# Mutating a nanobody against the spore protease YyaC

The target was the spore protease YyaC from Bacillota, possibly a single domain of it.

Target sequence: MEIKNYTLSAFNNYAADGVAEALSDVIPLGKTPMFICIGSDLVLGDSLGPLVGTLLKKRSVSAYVYGTLNLPITAKEVEYAKTYLKQMHPSSVAVAIDAAVGSDDDVGLIKVVSRGLKPGLGVDKNLGLIGDVSIIGVVAAKSVKNYNLYNLTRLNLIYKMAEKIADGIQTFITDRFECDKVKTNA

Starting nanobody, numbered sequentially along the chain: QVQLVESGGGSVQAGGSLRLSCAASGSTSSIYLVGWFRQAPGKEREGVAALGIFLPNTYYADSVKGRFTVSLDNAKNTVYLQMNSLKPEDTALYYCAAALRYRRRRLEESSYDYWGQGTQVTVSA

The two are predicted to dock like this:
Amino acid sequence: MEIKNYTLSAFNNYAADGVAEALSDVIPLGKTPMFICIGSDLVLGDSLGPLVGTLLKKRSVSAYVYGTLNLPITAKEVEYAKTYLKQMHPSSVAVAIDAAVGSDDDVGLIKVVSRGLKPGLGVDKNLGLIGDVSIIGVVAAKSVKNYNLYNLTRLNLIYKMAEKIADGIQTFITDRFECDKVKTNA
Amino acid sequence: QVQLVESGGGSVQAGGSLRLSCAASGSTSSIYLVGWFRQAPGKEREGVAALGIFLPNTYYADSVKGRFTVSLDNAKNTVYLQMNSLKPEDTALYYCAAALRYRRRRLEESSYDYWGQGTQVTVSA
């Protein structure tokens, strides 16, 4: 199988390390990643991507990061942003980060996949792939009621998942590139 | 907080096999990666093999690929290094090491937090 798929519980003590290891396996040496954080803060369940992006920016992680709570990239904008970002970073590996729904047993799982993402907030549409690698957080279960399940998602879950993903990305970037704009004397 | 004890070393003729064991005790639930290193007389210690505990990937130095295999016995919390087709240049003191975090450079000493005392492997021509 040419597509790699890593599944990690956000509640596992090694979730962040697992994200870092998965990214190391799916992003070739010598390739620079850029992170496309998809979603908005208008619906809590859709806020995973923007929250990750915001955490990465606040931590000054040395990577290209697009999509934050302040400047979100929603599903409507992602096709245009994909074209624009590809022009700005033609050699980069694009890592798409987004929330998803799944089975009850899958809620709380983080998935890292060596394939682009089909973005869609609870609606399955074939709009083409976003990015070359995806990080997916399962934030809610599917519901027979078919209402906005993302509105029923606890902020605690979203924040914990975002922290693990951001920690994993930060560890991966630090370990792979050793970029440090400011160092204190050790 | 983590103690590592190697066993299984000894003397063997070229072409033979040995199986080393690394038994961990203490805070073993904190171990992310286990590595095997060796130091021949007059040489620097070098990484030989490594095994991930959380994501069970394996890593090998080029000099031992196809001859050495690292594995985990979950029931005994023990990591093994199976060494086949041994050569005189494999003669060394073999160390087990453990890392508590993800490390990209799995065969470098600086990636590891805890070390065993070593077990001697001697391969005669």

All structures and binding effects described here were computed predictions, not laboratory measurements.

## p.Tyr32Phe

Basically, p.Tyr32Phe pushed predicted binding downward from the starting design. The binder's Tyr32, in CDR1, had rested against target Tyr14 and Asp17 and hydrogen-bonded to the target's Asp17 backbone and Glu21. Phenylalanine kept the ring but lacked the hydroxyl, and the mutant could not be placed reliably on the target, which suggested that the hydrogen bonds mattered. The starting sequence remained the working design.

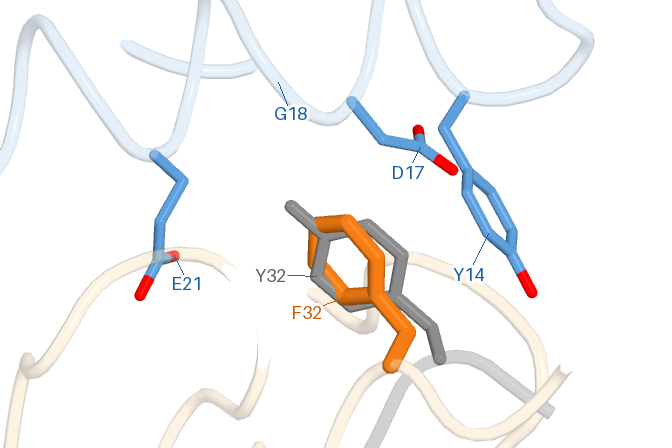
The p.Tyr32Phe site, with the old side chain in gray, the new one in orange, and target Tyr14, Asp17, Gly18 and Glu21 in blue. Throughout, dashed lines are the polar contacts of just the one model drawn; only those that persist from model to model count as bonds in the text.

## p.Gly52Ile

In the predictions, p.Gly52Ile appeared to impair binding to the target. The binder's Gly52, in CDR2, had made no consistent target contact, and the mutant's position was uncertain, so contacts did not explain the loss. A branched side chain may have crowded the loop or restricted its backbone. Glycine stayed.

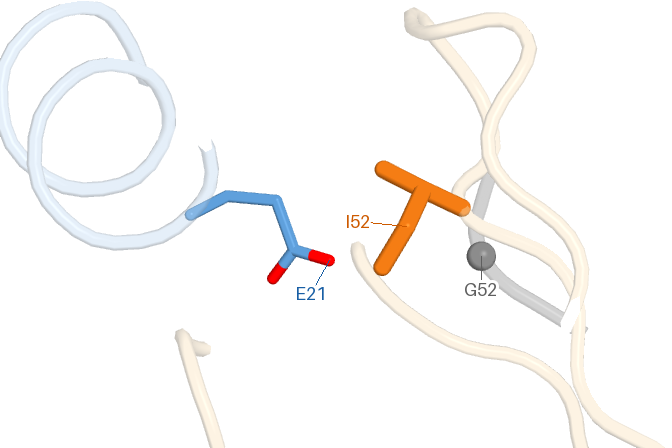
The p.Gly52Ile site beside target Glu21.

## p.Tyr32Met

For this binder, p.Tyr32Met hindered modelled binding. Methionine offered a flexible, hydrophobic chain, with neither the ring that had lain against target Tyr14 nor the hydroxyl that had reached target Asp17 and Glu21. No dependable bound arrangement emerged, probably because hydrophobicity alone could not replace those interactions. Tyrosine was retained.

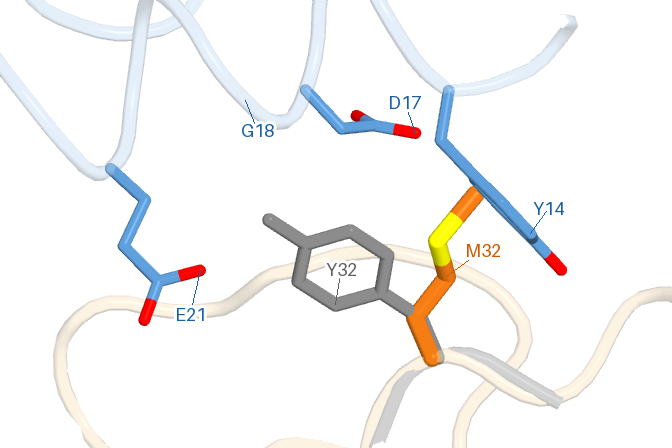
The p.Tyr32Met mutant laid onto the working design's pose, near target Tyr14, Asp17, Gly18 and Glu21.

## p.Leu55Phe

As for p.Leu55Phe, the binder ended up with far better predicted binding. Leu55, in its CDR2, had touched target Tyr6, on a strand, and Glu21, on a helix. Phenylalanine kept those contacts and also reached target Gly18. Glycine leaves a helix surface open, and a broad, flat ring plausibly covered that space better than leucine had.

Elsewhere, binder Arg104 gained contact with target Leu29, while hydrogen bonds were lost from the binder's Ser30 backbone to target Tyr14 and from binder Asn57 to target Glu21. This mutant became the working design.

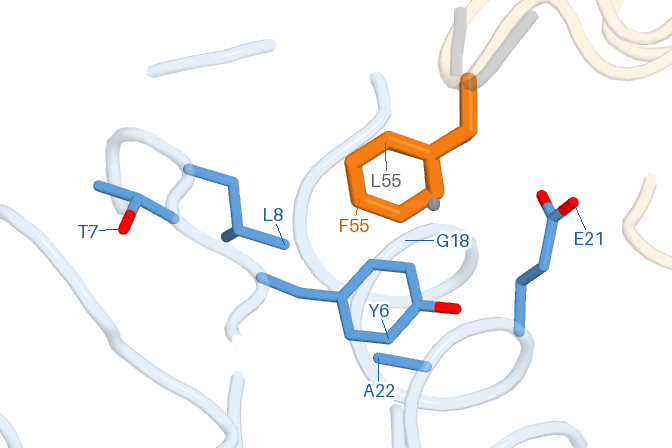
The p.Leu55Phe site among target Tyr6, Leu8, Gly18 and Glu21.

## p.Phe54Val

Basically, p.Phe54Val lowered computed binding. The binder's Phe54, in CDR2, had spanned target Leu8, Asn12, Tyr14 and Gly18, where strand, loop and helix met. The shorter valine reached only Tyr14. Neighbouring binder Phe55 picked up the contact with Leu8, but apparently could not make up for the missing ring. Phe54 was kept.

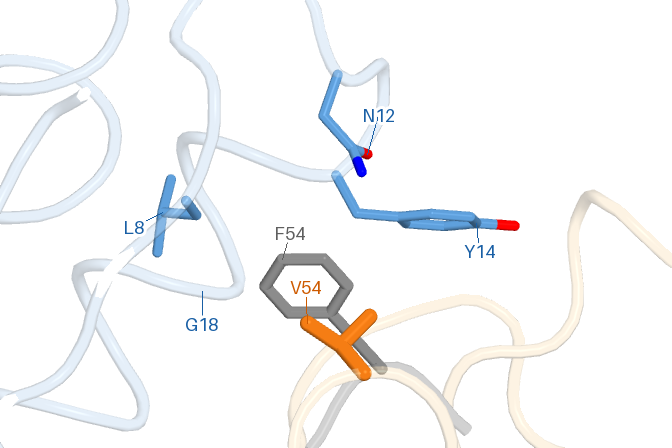
The p.Phe54Val site with target Leu8, Asn12, Tyr14 and Gly18.

## p.Thr28Val

The p.Thr28Val mutation appeared to have essentially no effect on predicted binding. The binder's Thr28, in CDR1, had lacked a stable partner on the target, and valine only grazed target Tyr14. Exchanging a hydroxyl for a methyl group probably mattered little at the rim of the interface. The mutation was not carried forward.

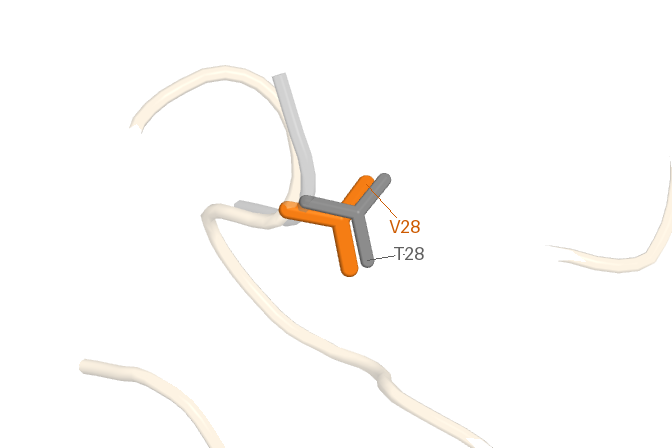
The p.Thr28Val site, with no target residue near enough to be drawn.

## p.Arg101Tyr

For this binder, p.Arg101Tyr severely hindered predicted binding. Arg101, in its CDR3, had lain against target Asp17, formed a salt bridge with it, and hydrogen-bonded to target Thr171. The mutant had no trustworthy placement. Tyrosine can donate a hydrogen bond but carries no positive charge, so losing the pairing with Asp17 was a likely cause. Arginine stayed.

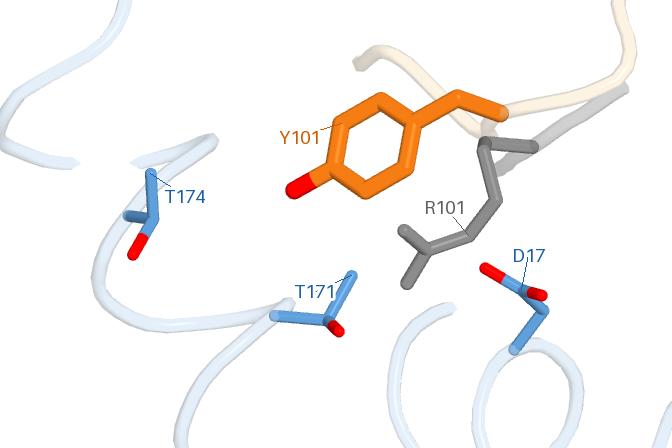
The p.Arg101Tyr mutant laid onto the working design's pose, near target Asp17, Thr171 and Thr174.

## p.Tyr102His

As for p.Tyr102His, the binder ended up far worse in modelled binding. Its Tyr102, in CDR3, had lain across the target's helical residues Asp17, Ala20, Glu21, Ser24 and Asp175. It had also hydrogen-bonded to Asp17 through its backbone and to Ser24 through its hydroxyl. With histidine, the bound arrangement became uncertain, perhaps because a smaller, more polar ring covered this surface poorly. The mutant was set aside.

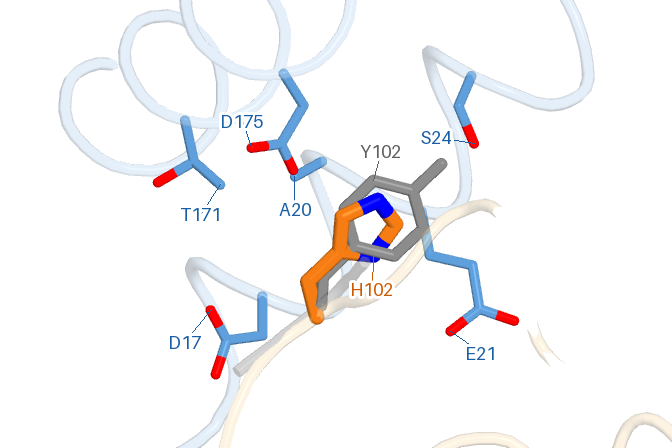
The p.Tyr102His site facing target Asp17, Ala20, Glu21, Ser24 and Asp175.

## p.Tyr32Trp

Basically, p.Tyr32Trp drove predicted binding sharply downward. In the working design, binder Tyr32 had fitted against target Tyr14, Asp17 and Glu21, still hydrogen-bonding to the Asp17 backbone and to Glu21. Tryptophan gave no reliable complex. It is aromatic and can donate a hydrogen bond, but its larger ring and differently placed donor probably could not reproduce tyrosine's geometry. Tyr32 remained.

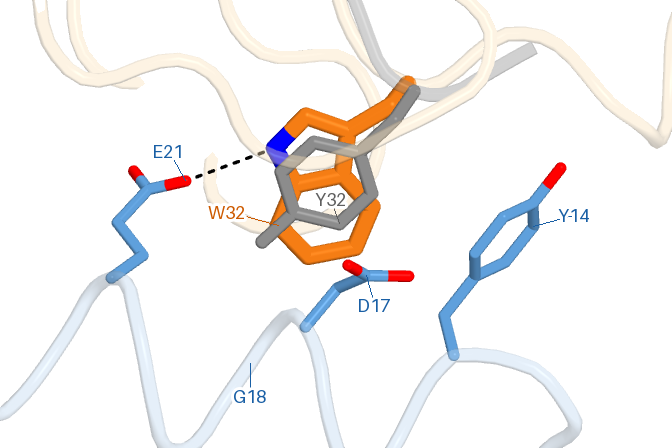
The p.Tyr32Trp site with target Tyr14, Asp17, Gly18 and Glu21.

## p.Tyr102Phe

In the predictions, p.Tyr102Phe appeared to improve binding to the target. The binder's new Phe102 kept the backbone hydrogen bond to target Asp17 and the contacts with Asp17, Ala20, Glu21, Ser24 and Asp175, while giving up the hydrogen bond to Ser24.

These contacts alone did not explain the gain. One possibility was that the hydroxyl had cost more to pull out of water than its hydrogen bond repaid. The mutation joined p.Leu55Phe in the working design.

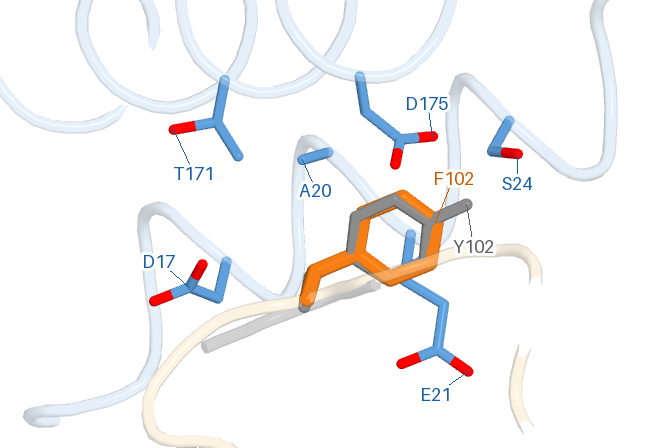
The p.Tyr102Phe site facing target Asp17, Ala20, Glu21, Ser24 and Asp175.

## p.Arg104Ser

For this binder, p.Arg104Ser helped computed binding. Arg104, in its CDR3, had touched target Leu29, Asp175 and Arg176, making a salt bridge with Asp175 and a hydrogen bond to that residue's backbone. It had also held its positive charge close to that of Arg176.

Serine gave up the packing and the salt bridge, and instead hydrogen-bonded to Asp175 through both backbone and side chain. Relief from repulsion, along with no longer having to immobilize a long side chain, may have outweighed the losses. The working design took up this mutation too.

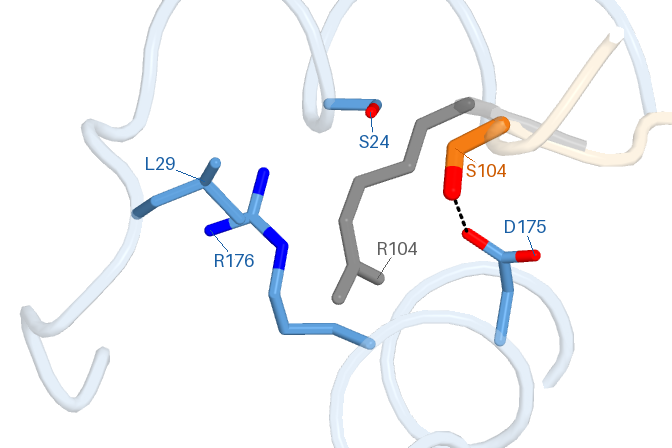
The p.Arg104Ser site with target Ser24, Leu29, Asp175 and Arg176.

## p.Tyr32Phe, revisited

As for p.Tyr32Phe in the updated working design, the binder ended up with far worse predicted binding. This time the mutant could be placed. Its Phe32 touched target Asp17 and Glu21, but lacked tyrosine's hydrogen bonds to them and no longer met target Tyr14.

Binder Ile31 also lost its backbone hydrogen bond to Tyr14, and binder Ile53 and Arg101 stopped packing against Tyr14 and Asp17, respectively. Binder Phe55 gained contact with target Leu8, and binder Asn57 a hydrogen bond to target Tyr6. The spread of these changes suggested that the hydroxyl had helped align the surrounding interface. Tyrosine was again retained.

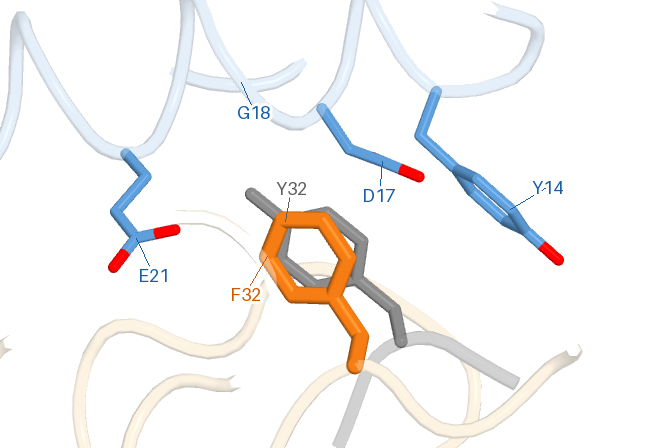
The p.Tyr32Phe site in the updated design, with target Tyr14, Asp17, Gly18 and Glu21.

## p.Gly52Ile, revisited

Basically, p.Gly52Ile pushed modelled binding steeply downward in this background. Where binder Gly52 had made no lasting contact, isoleucine pressed against target Glu21. Binder Asn57 gained a hydrogen bond to that glutamate, and binder Phe55 reached target Leu8.

However, binder Ile53 left target Tyr14, and binder Arg101 lost its packing against target Asp17 and its hydrogen bond to target Thr171. The added bulk seemed to create new contacts at the expense of more useful ones. Gly52 stayed.

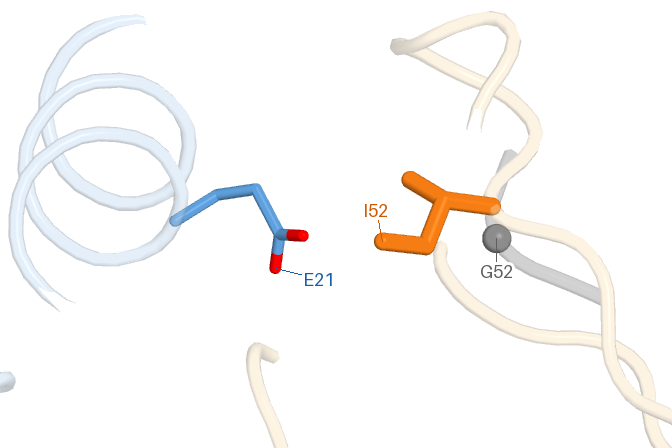
The p.Gly52Ile site in the updated design, beside target Glu21.

## p.Phe54Ile

The p.Phe54Ile mutation appeared to impair predicted binding. Like valine, isoleucine at binder position 54 held on to target Tyr14 but lost Leu8, Asn12 and Gly18, and binder Phe55 again took over Leu8. A somewhat longer branched chain apparently still lacked the reach of the ring. The working design was unchanged.

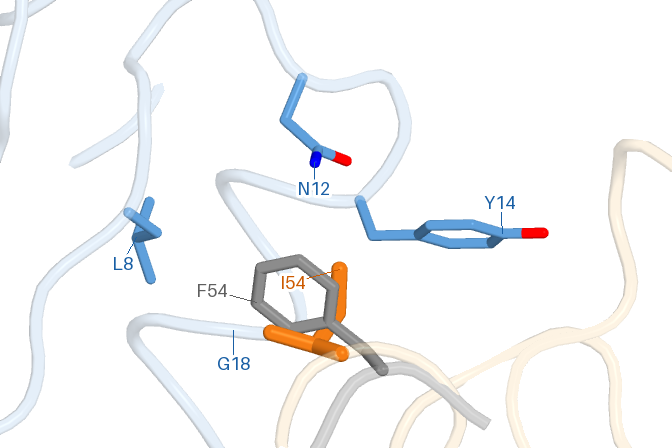
The p.Phe54Ile site with target Leu8, Asn12, Tyr14 and Gly18.

## p.Asn57Lys

For this binder, p.Asn57Lys was roughly binding-neutral in the predictions. Asn57, in its CDR2, had only brushed target Glu21, and lysine found no consistent partner. A positive charge near an acidic surface does not guarantee a salt bridge, and this flexible side chain may have remained in solvent. The mutation was not adopted.

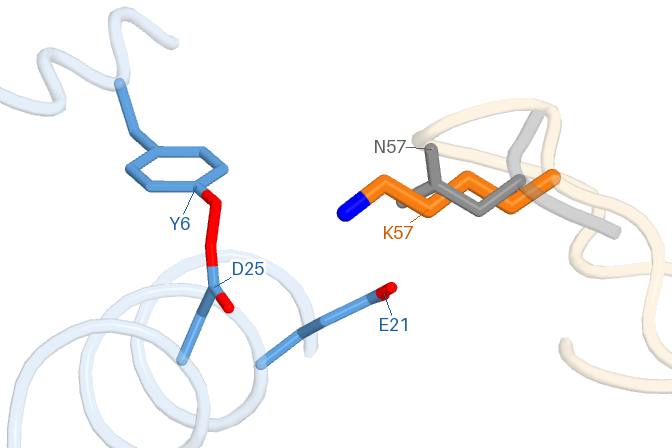
The p.Asn57Lys site with target Tyr6, Glu21 and Asp25.

## p.Phe54Trp

As for p.Phe54Trp, the binder ended up with weaker computed binding. Tryptophan preserved phenylalanine's contacts with target Asn12 and Tyr14 but lost Leu8 and Gly18, and binder Ile53 came away from Tyr14. Since smaller and larger replacements had both fallen short, the site seemed to favor phenylalanine's particular shape. Phe54 remained.

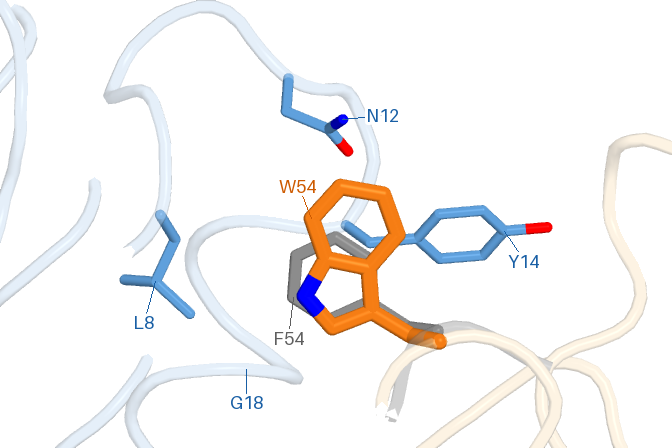
The p.Phe54Trp site with target Leu8, Asn12, Tyr14 and Gly18.

## p.Phe102Leu

Basically, p.Phe102Leu sent predicted binding far lower. In the working design, binder Phe102 had covered target Asp17, Ala20, Glu21, Ser24, Thr171 and Asp175, with its backbone hydrogen-bonded to Asp17. The leucine mutant could not be positioned with any certainty. Although hydrophobic, leucine probably lacked the flat breadth needed to span this helical surface. Phenylalanine was kept.

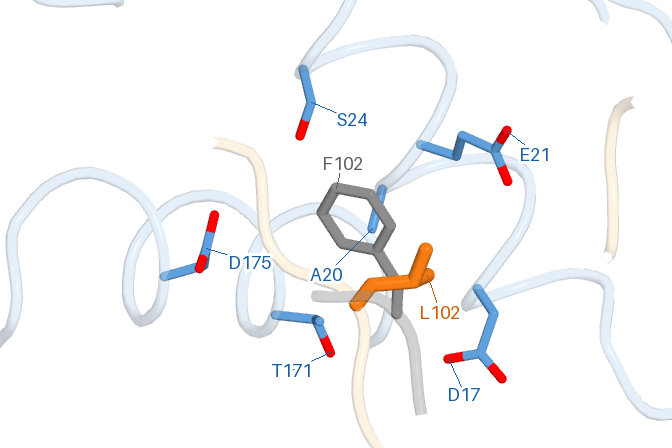
The p.Phe102Leu site facing target Asp17, Ala20, Glu21, Ser24, Thr171 and Asp175.

## p.Phe102Glu

The p.Phe102Glu mutation appeared to impair modelled binding severely. It removed the same binder ring and introduced a negative charge where that ring had met target Asp17, Glu21 and Asp175. No credible bound arrangement emerged. Repulsion plausibly added to the lost packing, although the leucine result suggested that losing the ring was costly even without a charge. The mutant was set aside.

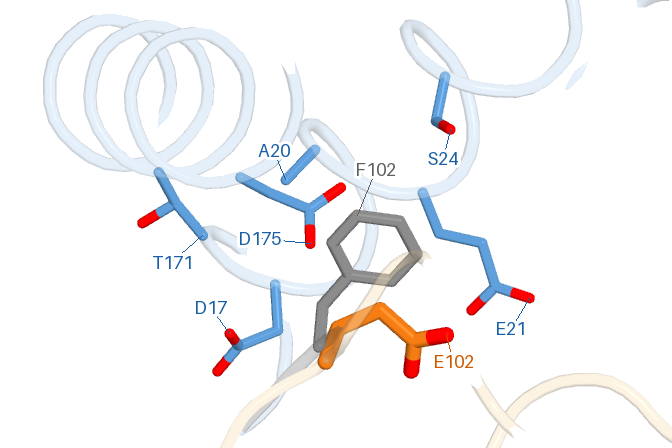
The p.Phe102Glu mutant laid onto the working design's pose, near target Asp17, Ala20, Glu21, Ser24, Thr171 and Asp175.

## The resulting design

The best design overall was p.Leu55Phe + p.Tyr102Phe + p.Arg104Ser. It was predicted to bind far better than the starting nanobody, and its interface was modelled with confidence.

Final sequence: QVQLVESGGGSVQAGGSLRLSCAASGSTSSIYLVGWFRQAPGKEREGVAALGIFFPNTYYADSVKGRFTVSLDNAKNTVYLQMNSLKPEDTALYYCAAALRFRSRRLEESSYDYWGQGTQVTVSA

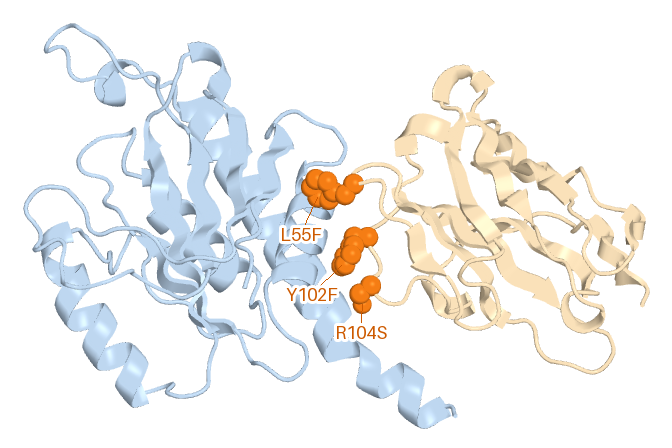
The whole final complex, with the target in pale blue, the binder in pale orange, and the side chains changed by p.Leu55Phe + p.Tyr102Phe + p.Arg104Ser as orange spheres.

## What YyaC wanted from a binder

The predictions favored phenylalanine at binder positions 54, 55 and 102. Phe54 covered target Leu8, Asn12, Tyr14 and Gly18, Phe55 bridged target Tyr6, Gly18 and Glu21, and Phe102 lay across the target's helical surface around Ala20 and Ser24.

They also favored well-placed polar partners for the target's acidic residues. On the binder, these were the Tyr32 hydroxyl for Glu21 and the Asp17 backbone, the positive Arg101 for Asp17, and a small, neutral Ser104 for Asp175. Binder Arg106 formed a salt bridge with target Glu21, while binder Ile53 and the backbones of Ser29 and Ile31 held target Tyr14, although no mutation tested these positions. The substitutions tried at binder positions 28 and 57 made little difference.

The predictions argued against replacing the binder's Tyr32 or Arg101, adding bulk at Gly52, putting branched side chains or tryptophan at 54, putting histidine, leucine or glutamate at 102, and keeping an arginine at 104 beside target Arg176.